Designing a nanobody against a Microbacterium nuclear transport factor 2 family protein

The target is a nuclear transport factor 2 family protein from Microbacterium: MDELTWQDLQEIQELKAQYFYWMDNKKWEALRRVFTDDARFEGFPFEMTGPDDWVDGLRSFFTGVVSQHRGTNPRFRQVADRKVRGIWSMTDHLTWEPDAKVYRGIEIPGMYGLYGYGYYEEEYVRTEAGWRIEFMRLTRVRIDPLVDLKVPTPAYDTPAPTLDWV

The starting nanobody, numbered sequentially along its chain: QVQLQESGGGLVQPGGSLRLSCAASGRISSYDVMSWFRQAPGKEREFVAVAVWDIGYTFYADSVQGRFTVSRDDAKNTVYLQMNSLKPEDTAVYYCAIERLTSPKDVYDYWGQGTQVTVSS

Predicted complex (target, then binder):
Amino acid sequence: MDELTWQDLQEIQELKAQYFYWMDNKKWEALRRVFTDDARFEGFPFEMTGPDDWVDGLRSFFTGVVSQHRGTNPRFRQVADRKVRGIWSMTDHLTWEPDAKVYRGIEIPGMYGLYGYGYYEEEYVRTEAGWRIEFMRLTRVRIDPLVDLKVPTPAYDTPAPTLDWV
Amino acid sequence: QVQLQESGGGLVQPGGSLRLSCAASGRISSYDVMSWFRQAPGKEREFVAVAVWDIGYTFYADSVQGRFTVSRDDAKNTVYLQMNSLKPEDTAVYYCAIERLTSPKDVYDYWGQGTQVTVSS
């Protein structure tokens, strides 16, 4: 069994950073490529048969949603040849227009967003095309619904992210 | 598939209380969005209350805020609408509904048959 290298860990962290960036910027085709074809998912409120269903579910859920997802403090363990487990502390901040259908695709009156806290528990596999996510479990420690009047984002022109900067 | 049946309606005087029940034939998941609606004669169905159990969120229409409360009893697979300080304008057929995400893209609505509430002096 080949030993896990520093380069491997760097590549896995880059992969997870891409996961967050593509999801928050609604680049669903790019997000799909983060996963193996046989990737498995747990901790989501719907049944699915694989990564295509999962990405389609996110596309539907994030229609009309502004999201910022963060993963921090990753820990890794090699568990087999070319296979690594990782755990990330996770937070997310989602907002939408009042009365929009945004929480899990279901209308929820009076709620305009949420803060989520939890963990990603994942398995990564090294393929010929590089590291990919083969298993992803989202666990929720806490969800804080946003129900009070929020101060609007200031109305001024800010640059859009340059999605191909790196 | 879920079938819903409301009960507990009836005739009550203004200021009185009723507790409606919504019994489910299938398991109610904590991920389900549960709502109560009502429809007065000749009027469109209107929202009364919503609950999302897995995040502890409830929301009530302005007309019932502070008077109505949603709760559940998992052992009985039943949700409740406690209605206090009832007014004549609360007279309607009350429906429970569950919205369930059954696949990444599909939401199903399950509705009960309704129970009549009449508030008259």
């Amino acid at each position: 069994m080949d030993e896990l290298t520093w380069q491997d860990l760097q590549e896995i962290q880059e992969l997870k950073a891409q996961y967050f960036y593509w999801m928050d910027n609604k680049k669903w085709e790019a997000l799909r490529r983060v996963f193996t074809d046989d990737a498995r998912f747990e901790g989501f409120p719907f049944e699915m048969t694989g990564p295509d269903d999962w990405v389609d579910g996110l596309r539907s859920f994030f229609t009309g949603v502004v999201s910022q997802h963060r993963g921090t403090n990753p820990r890794f363990r090699q568990v087999a040849d070319r296979k690594v487990r990782g755990i990330w502390s996770m937070t997310d901040h989602l907002t939408w227009e009042p009365d929009a259908k945004v929480y899990r695709g279901i209308e929820i009156p009076g709620m305009y967003g949420l803060y989520g806290y939890g963990y990603y528990e994942e398995e990564y596999v090294r393929t010929e095309a590089g590291w990919r996510i083969e298993f992803m479990r989202l666990t929720r420690v806490r969800i804080d619904p946003l129900v009070d009047l929020k101060v609007p984002t200031p109305a001024y022109d800010t640059p859009a992210p340059t999605l191909d900067w790196v | 598939q879920v079938q819903l049946q409301e009960s507990g309606g009836g005739l009550v005087q203004p200021g009185g209380s009723l507790r409606l029940s919504c019994a489910a034939s299938g398991r109610i998941s904590s991920y389900d969005v549960m709502s109560w609606f009502r429809q007065a004669p000749g009027k469109e169905r209107e929202f009364v209350a919503v609950a999302v159990w897995d995040i502890g969120y409830t929301f009530y229409a302005d007309s019932v805020q502070g008077r109505f409360t949603v709760s559940r009893d998992d052992a009985k697979n039943t949700v409740y609408l406690q209605m206090n300080s009832l007014k004549p304008e609360d007279t309607a057929v009350y429906y429970c509904a569950i919205e369930r995400l059954t696949s990444p893209k599909d939401v199903y609505d399950y509705w009960g048959q309704g129970t009549q509430v009449t508030v008259s002096s």

All structures here are predicted, and every effect on binding is computed from the modelled interfaces rather than measured.

1. What does P104A do to the starting design? The binder's P104, in CDR3, rests against the target's F46, D53 and G57. Predicted affinity is higher, and this variant becomes the reference, the design that later rounds build on and are compared with. Of those partners, alanine keeps only F46. The contacts don't explain the gain, though removing proline's rigid ring may let the loop settle more comfortably.

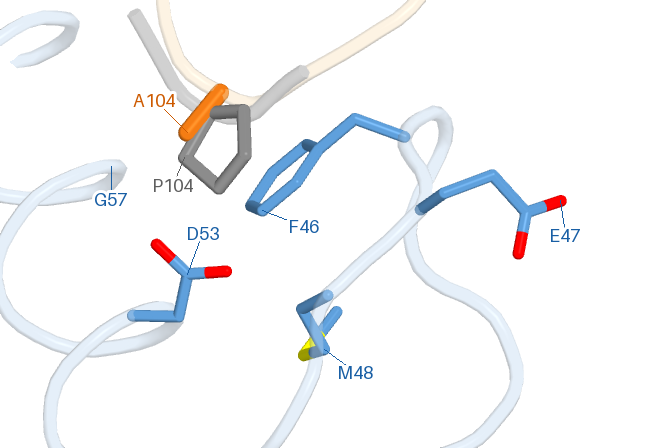
P104A beside target F46, D53 and G57, with the old side chain in gray, the new one in orange and target residues in blue. The close-ups each come from a single predicted structure, whose polar contacts are dashed; the discussion ignores those that don't recur across predictions.

2. How does V33W+V50Y+T102L fare? V33 in CDR1 touches target I106 and I108, V50 in CDR2 meets target P109, and T102 in CDR3 grazes target E47. Computed binding goes down sharply, so the reference stays. The variant cannot be placed reliably on the target. Two aromatic rings may be too much for spaces that held valines, but no single substitution can be blamed.

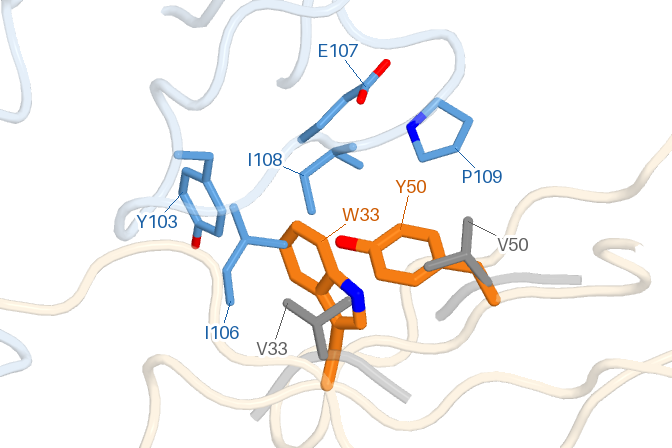
V33W and V50Y laid onto the reference pose, near target I106, I108 and P109.

3. What about V50W alone? It puts the largest side chain where the binder's valine leans on target P109. Predicted binding is greatly reduced, and valine is kept. No convincing bound arrangement emerges. With both tyrosine and tryptophan appearing in poor variants, position 50 probably has little room for a ring.

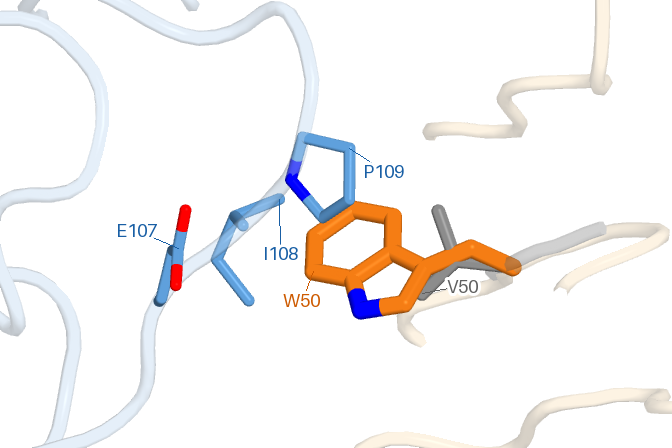
V50W laid onto the reference pose, beside target E107, I108 and P109.

4. What happens with Y57E+A104G? Y57 in CDR2 lies against target I108, M111, P145 and V147, and hydrogen-bonds to the target backbone at P109, G110 and M111. The binder's A104 touches target F46. The pair is predicted to be very harmful and is dropped. The modelled complex is too uncertain to read, but a charged glutamate seems ill suited to that greasy patch, and glycine may also loosen CDR3.

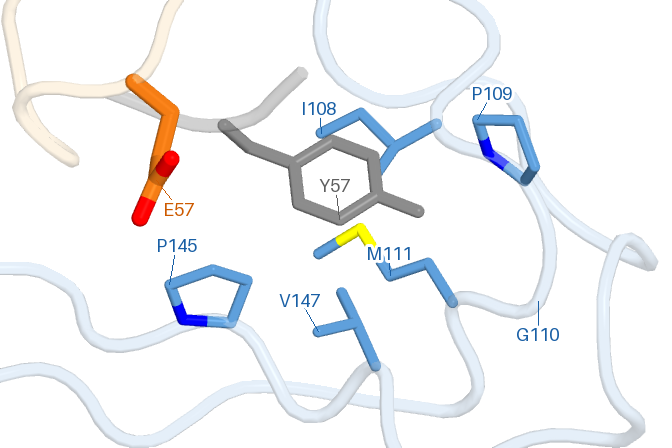
Y57E with target I108, P109, M111, P145 and V147.

5. Does S30A+I55Y make a difference? S30 in CDR1 only brushes target R104, while I55 in CDR2 nestles among target Y103, M111, I143 and P145. Predicted affinity is far lower, and neither substitution is kept. There is no trustworthy placement to inspect. Tyrosine may overfill the hydrophobic site that isoleucine occupies, although a cost from S30A cannot be excluded.

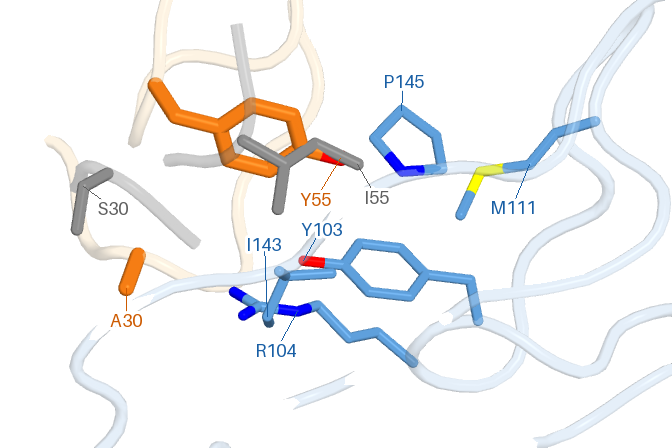
I55Y and S30A laid onto the reference pose, with target Y103, R104, M111, I143 and P145.

6. What is the effect of G56N? This CDR2 glycine has no consistent partner on the target. Predicted binding is essentially unchanged, and the reference keeps glycine. Asparagine finds no lasting contact either, which suggests that the position has room for a side chain but little use for this one.

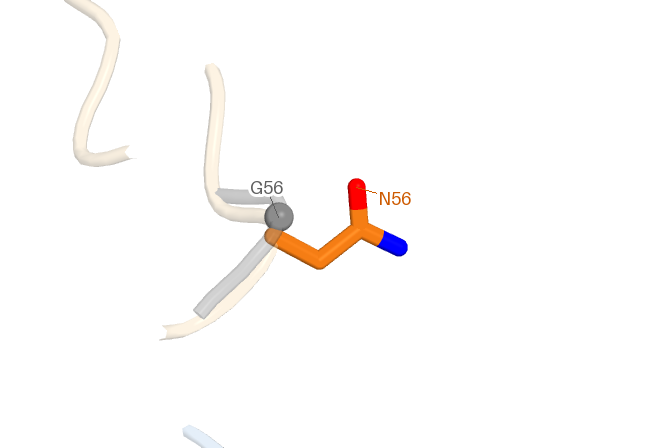
G56N, with no target residue close enough to draw.

7. Where does Y31M+V33P+L101Q lead? In CDR1, Y31 touches target P45 and R104, and V33 touches target I106 and I108. L101 in CDR3 meets target P45, F46, F61 and R104. Computed binding goes up, and all three enter the reference. M31 keeps tyrosine's partners and adds target G43 and F44, P33 sits against target R104 and I106, and Q101 retains target P45 and F46. Elsewhere, the binder's V50 and V52 pick up target I106, and its D54 now presses against target Y103. Binder F47 and V50 let go of target P109, and V52 leaves target I108. Flexible methionine and rigid proline may together allow a better seating, but the credit cannot be divided among the three.

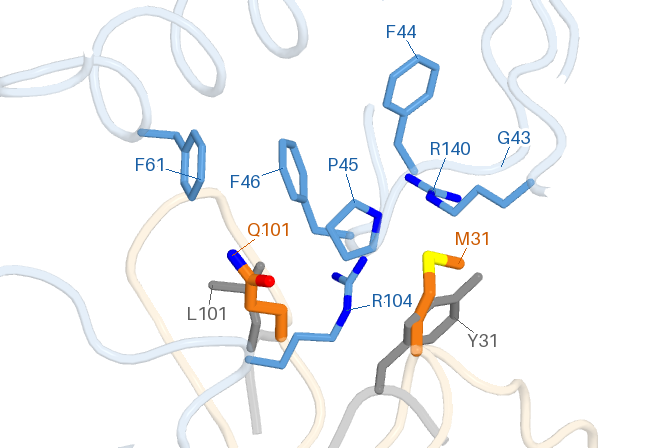
Y31M and L101Q with target G43, F44, P45, F46, F61 and R104.

8. How does the design respond to M34S? M34, in CDR1, makes no regular contact with the target. The substitution is predicted to be helpful and is carried forward. Serine makes no regular contact either, so the interface offers no direct explanation. A smaller residue here might alter how the neighbouring P33 and the rest of the loop sit.

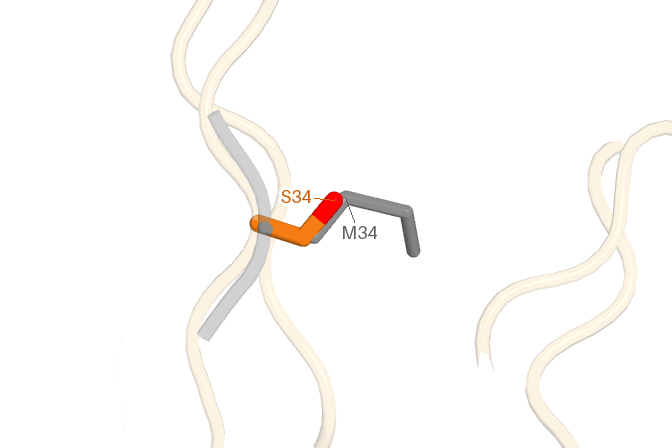
M34S, with no target residue within drawing range.

9. What comes of D54E+Y57Q+S103Y? D54 in CDR2 forms a salt bridge with target R104, hydrogen-bonds to target Y103, and lies against that tyrosine and target I143. The binder's Y57 now touches target I108, and its S103 in CDR3 skims target F46. Predicted binding is severely reduced, leaving the reference as it is. The prediction settles on no dependable complex. Glutamate keeps the charge, but its extra length could spoil the polar geometry; losing the ring at 57 or adding one at 103 could also matter.

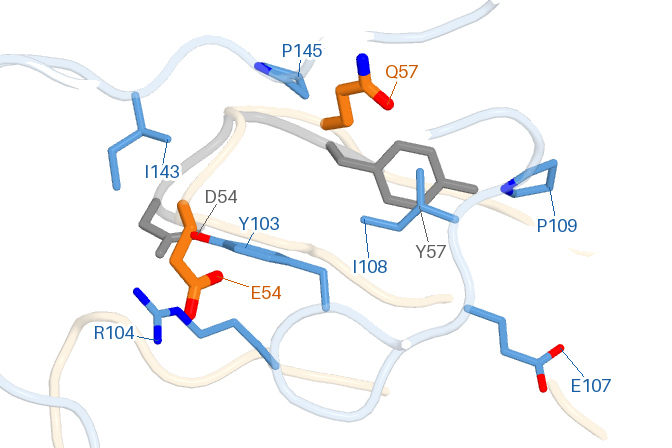
D54E and Y57Q laid onto the reference pose, near target Y103, R104, I108 and I143.

10. How does V52I+D54G+Y57W, all within CDR2, turn out? V52 contacts target Y103, R104 and I106, D54 holds its polar links to target Y103 and R104, and Y57 rests on target I108. Computed binding goes down steeply, and the set is discarded. The new contacts cannot be read with confidence. Glycine has no side chain to make the salt bridge, a plausible cause, while the two larger residues may add crowding.

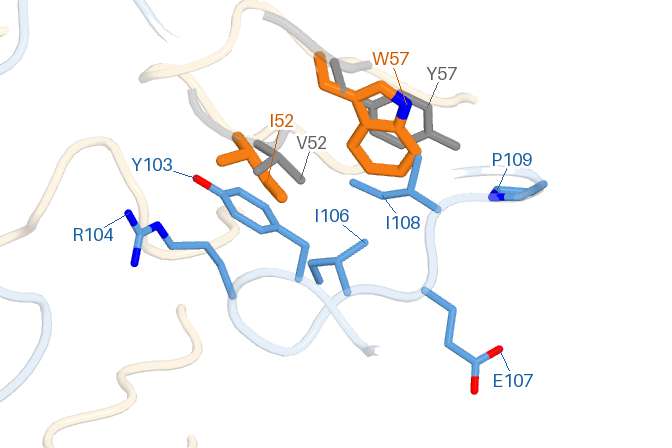
Y57W and V52I laid onto the reference pose, with target Y103, R104, I106 and I108.

11. What does D54Y+E99Q+Q101V bring? D54 pairs with target Y103 and R104. In CDR3, E99 lightly touches target R104, G105 and I106, and Q101 lies on target P45 and F46. Predicted affinity is much lower, so the reference holds. Again the binder has no reliable placement. Every variant that replaces D54 fares badly, which points to the aspartate as important, though it is never changed alone.

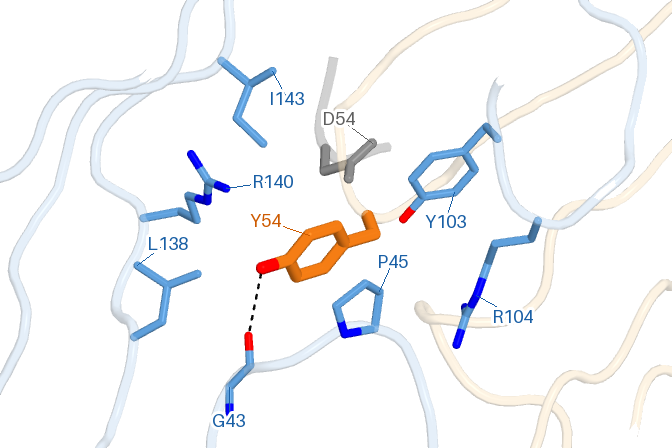
D54Y with target P45, Y103, R104, R140 and I143.

12. And what of E99N+V107I? Both sit in CDR3, where E99 skirts target R104, G105 and I106, and V107 touches target G105. Predicted binding is improved, and the pair joins the reference. N99 stays in glancing contact with the same stretch, I107 rests on target R104, and the binder's D54 adds close packing to its salt bridge with that arginine. A snugger fit around target R104 may be the reason, though neither substitution is tested separately.

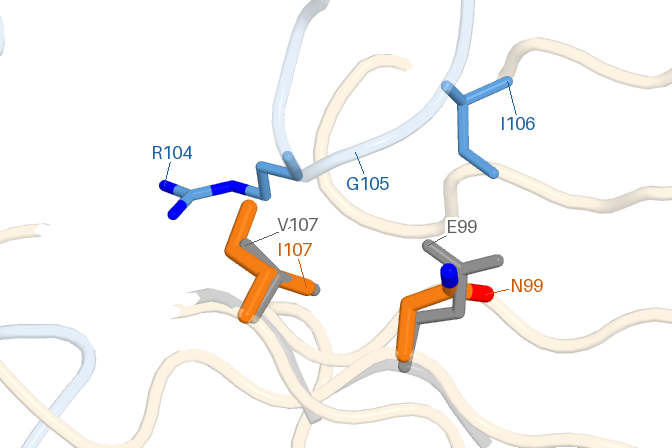
E99N and V107I beside target R104, G105 and I106.

13. Does D106E+Y108K shift anything? Neither of these binder CDR3 residues keeps in steady touch with the target. The pair is predicted to be harmless but no real help, and is not adopted. The new side chains also lack regular partners, which probably explains why even an added positive charge matters so little.

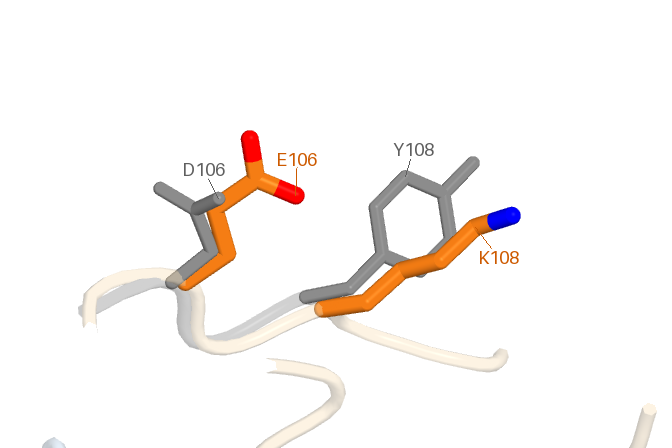
D106E and Y108K, with no target residue near enough to show.

14. What follows from G56N+T58S? These CDR2 positions flank the binder's Y57, and neither has a stable target contact. Computed binding stays about level, and the reference is retained. N56 and S58 gain no partners themselves, but binder Y57 reaches target V147, and binder F59 meets target I106 and I108. Extra contacts in a model need not mean higher predicted affinity.

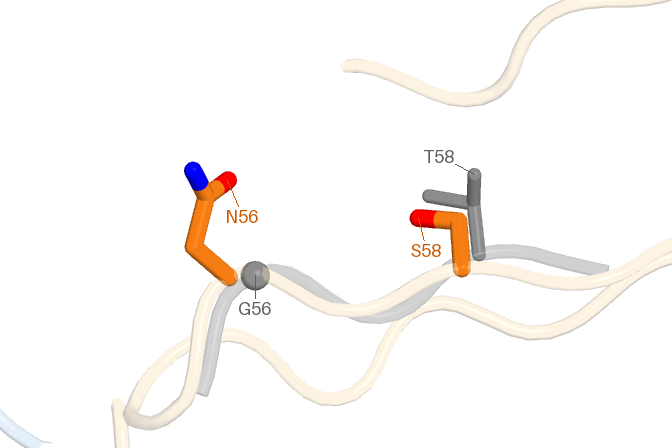
G56N and T58S, with no target residue close enough to appear.

15. How does S30N+G56N+T58S compare? It combines the same CDR2 pair with a change at S30 in CDR1, and none of the three consistently touches the target in the reference. Predicted affinity is about the same, so nothing is carried forward. The new residues remain without steady partners, while binder Y57 gains target P145 and V147, and F59 gains target I106. These peripheral positions appear to tolerate small polar side chains.

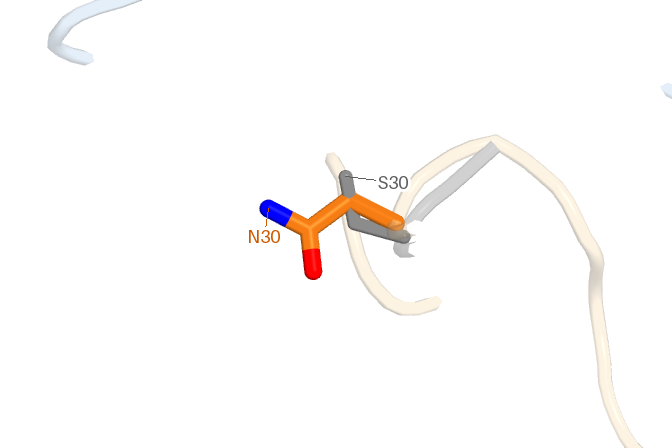
S30N, with no target residue near enough to draw.

16. What does D106E do by itself? The binder's D106, in CDR3, has no persistent contact with the target. Predicted binding is practically unchanged, and aspartate stays. Glutamate has no such contact either, so lengthening this side chain while keeping its charge seems immaterial, in line with round 13.

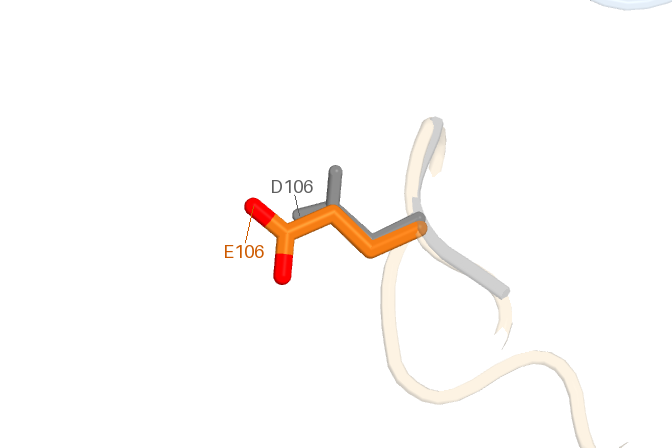
D106E, with no target residue in drawing range.

The best design overall is the reference from round 12. It carries Y31M+V33P+M34S+E99N+L101Q+P104A+V107I, its interface is confidently modelled, and its predicted binding is far better than that of the starting nanobody.

Its sequence: QVQLQESGGGLVQPGGSLRLSCAASGRISSMDPSSWFRQAPGKEREFVAVAVWDIGYTFYADSVQGRFTVSRDDAKNTVYLQMNSLKPEDTAVYYCAINRQTSAKDIYDYWGQGTQVTVSS

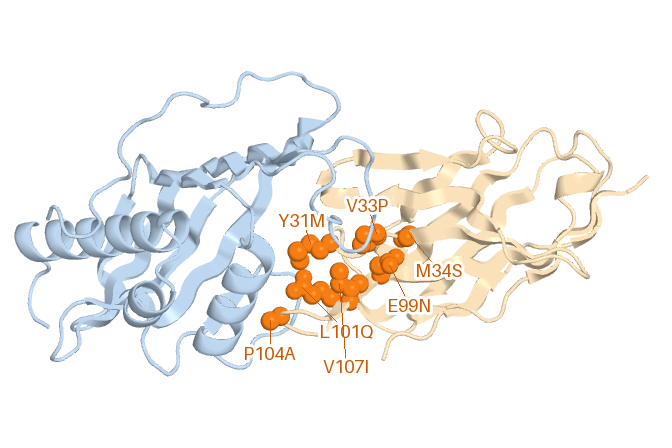
The whole final complex, with the target in pale blue, the binder in pale orange and the side chains that differ from the start as orange spheres.

So what does this target want from a binder? The predictions favor a close fit around the target loop holding Y103, R104 and I106. At its centre is an aspartate at binder position 54, hydrogen-bonded to target Y103 and salt-bridged to target R104, while the nonpolar M31, P33 and I107 of the binder gather around the same arginine. Nearby in CDR2 they favor compact hydrophobic side chains: V50 and V52 against target I106, and I55 against target Y103, I143 and P145. The binder's Y57 adds a ring against target I108.

On the target's F44 to F46 loop, the favored design uses the flexible M31 and Q101, with a small alanine at binder position 104 resting on target D56. Serine at binder position 34 is also favored, without a steady contact. Only P104A and M34S show their predicted benefit alone; the other gains come in groups.

The clearest thing to avoid is a bulky aromatic at binder position 50. The predictions also argue against large rings at 33 and 55 and against replacing D54 or Y57, though that evidence comes from combined substitutions. The polar swaps S30N, G56N, T58S, D106E and Y108K are predicted to be tolerated, but to offer little gain.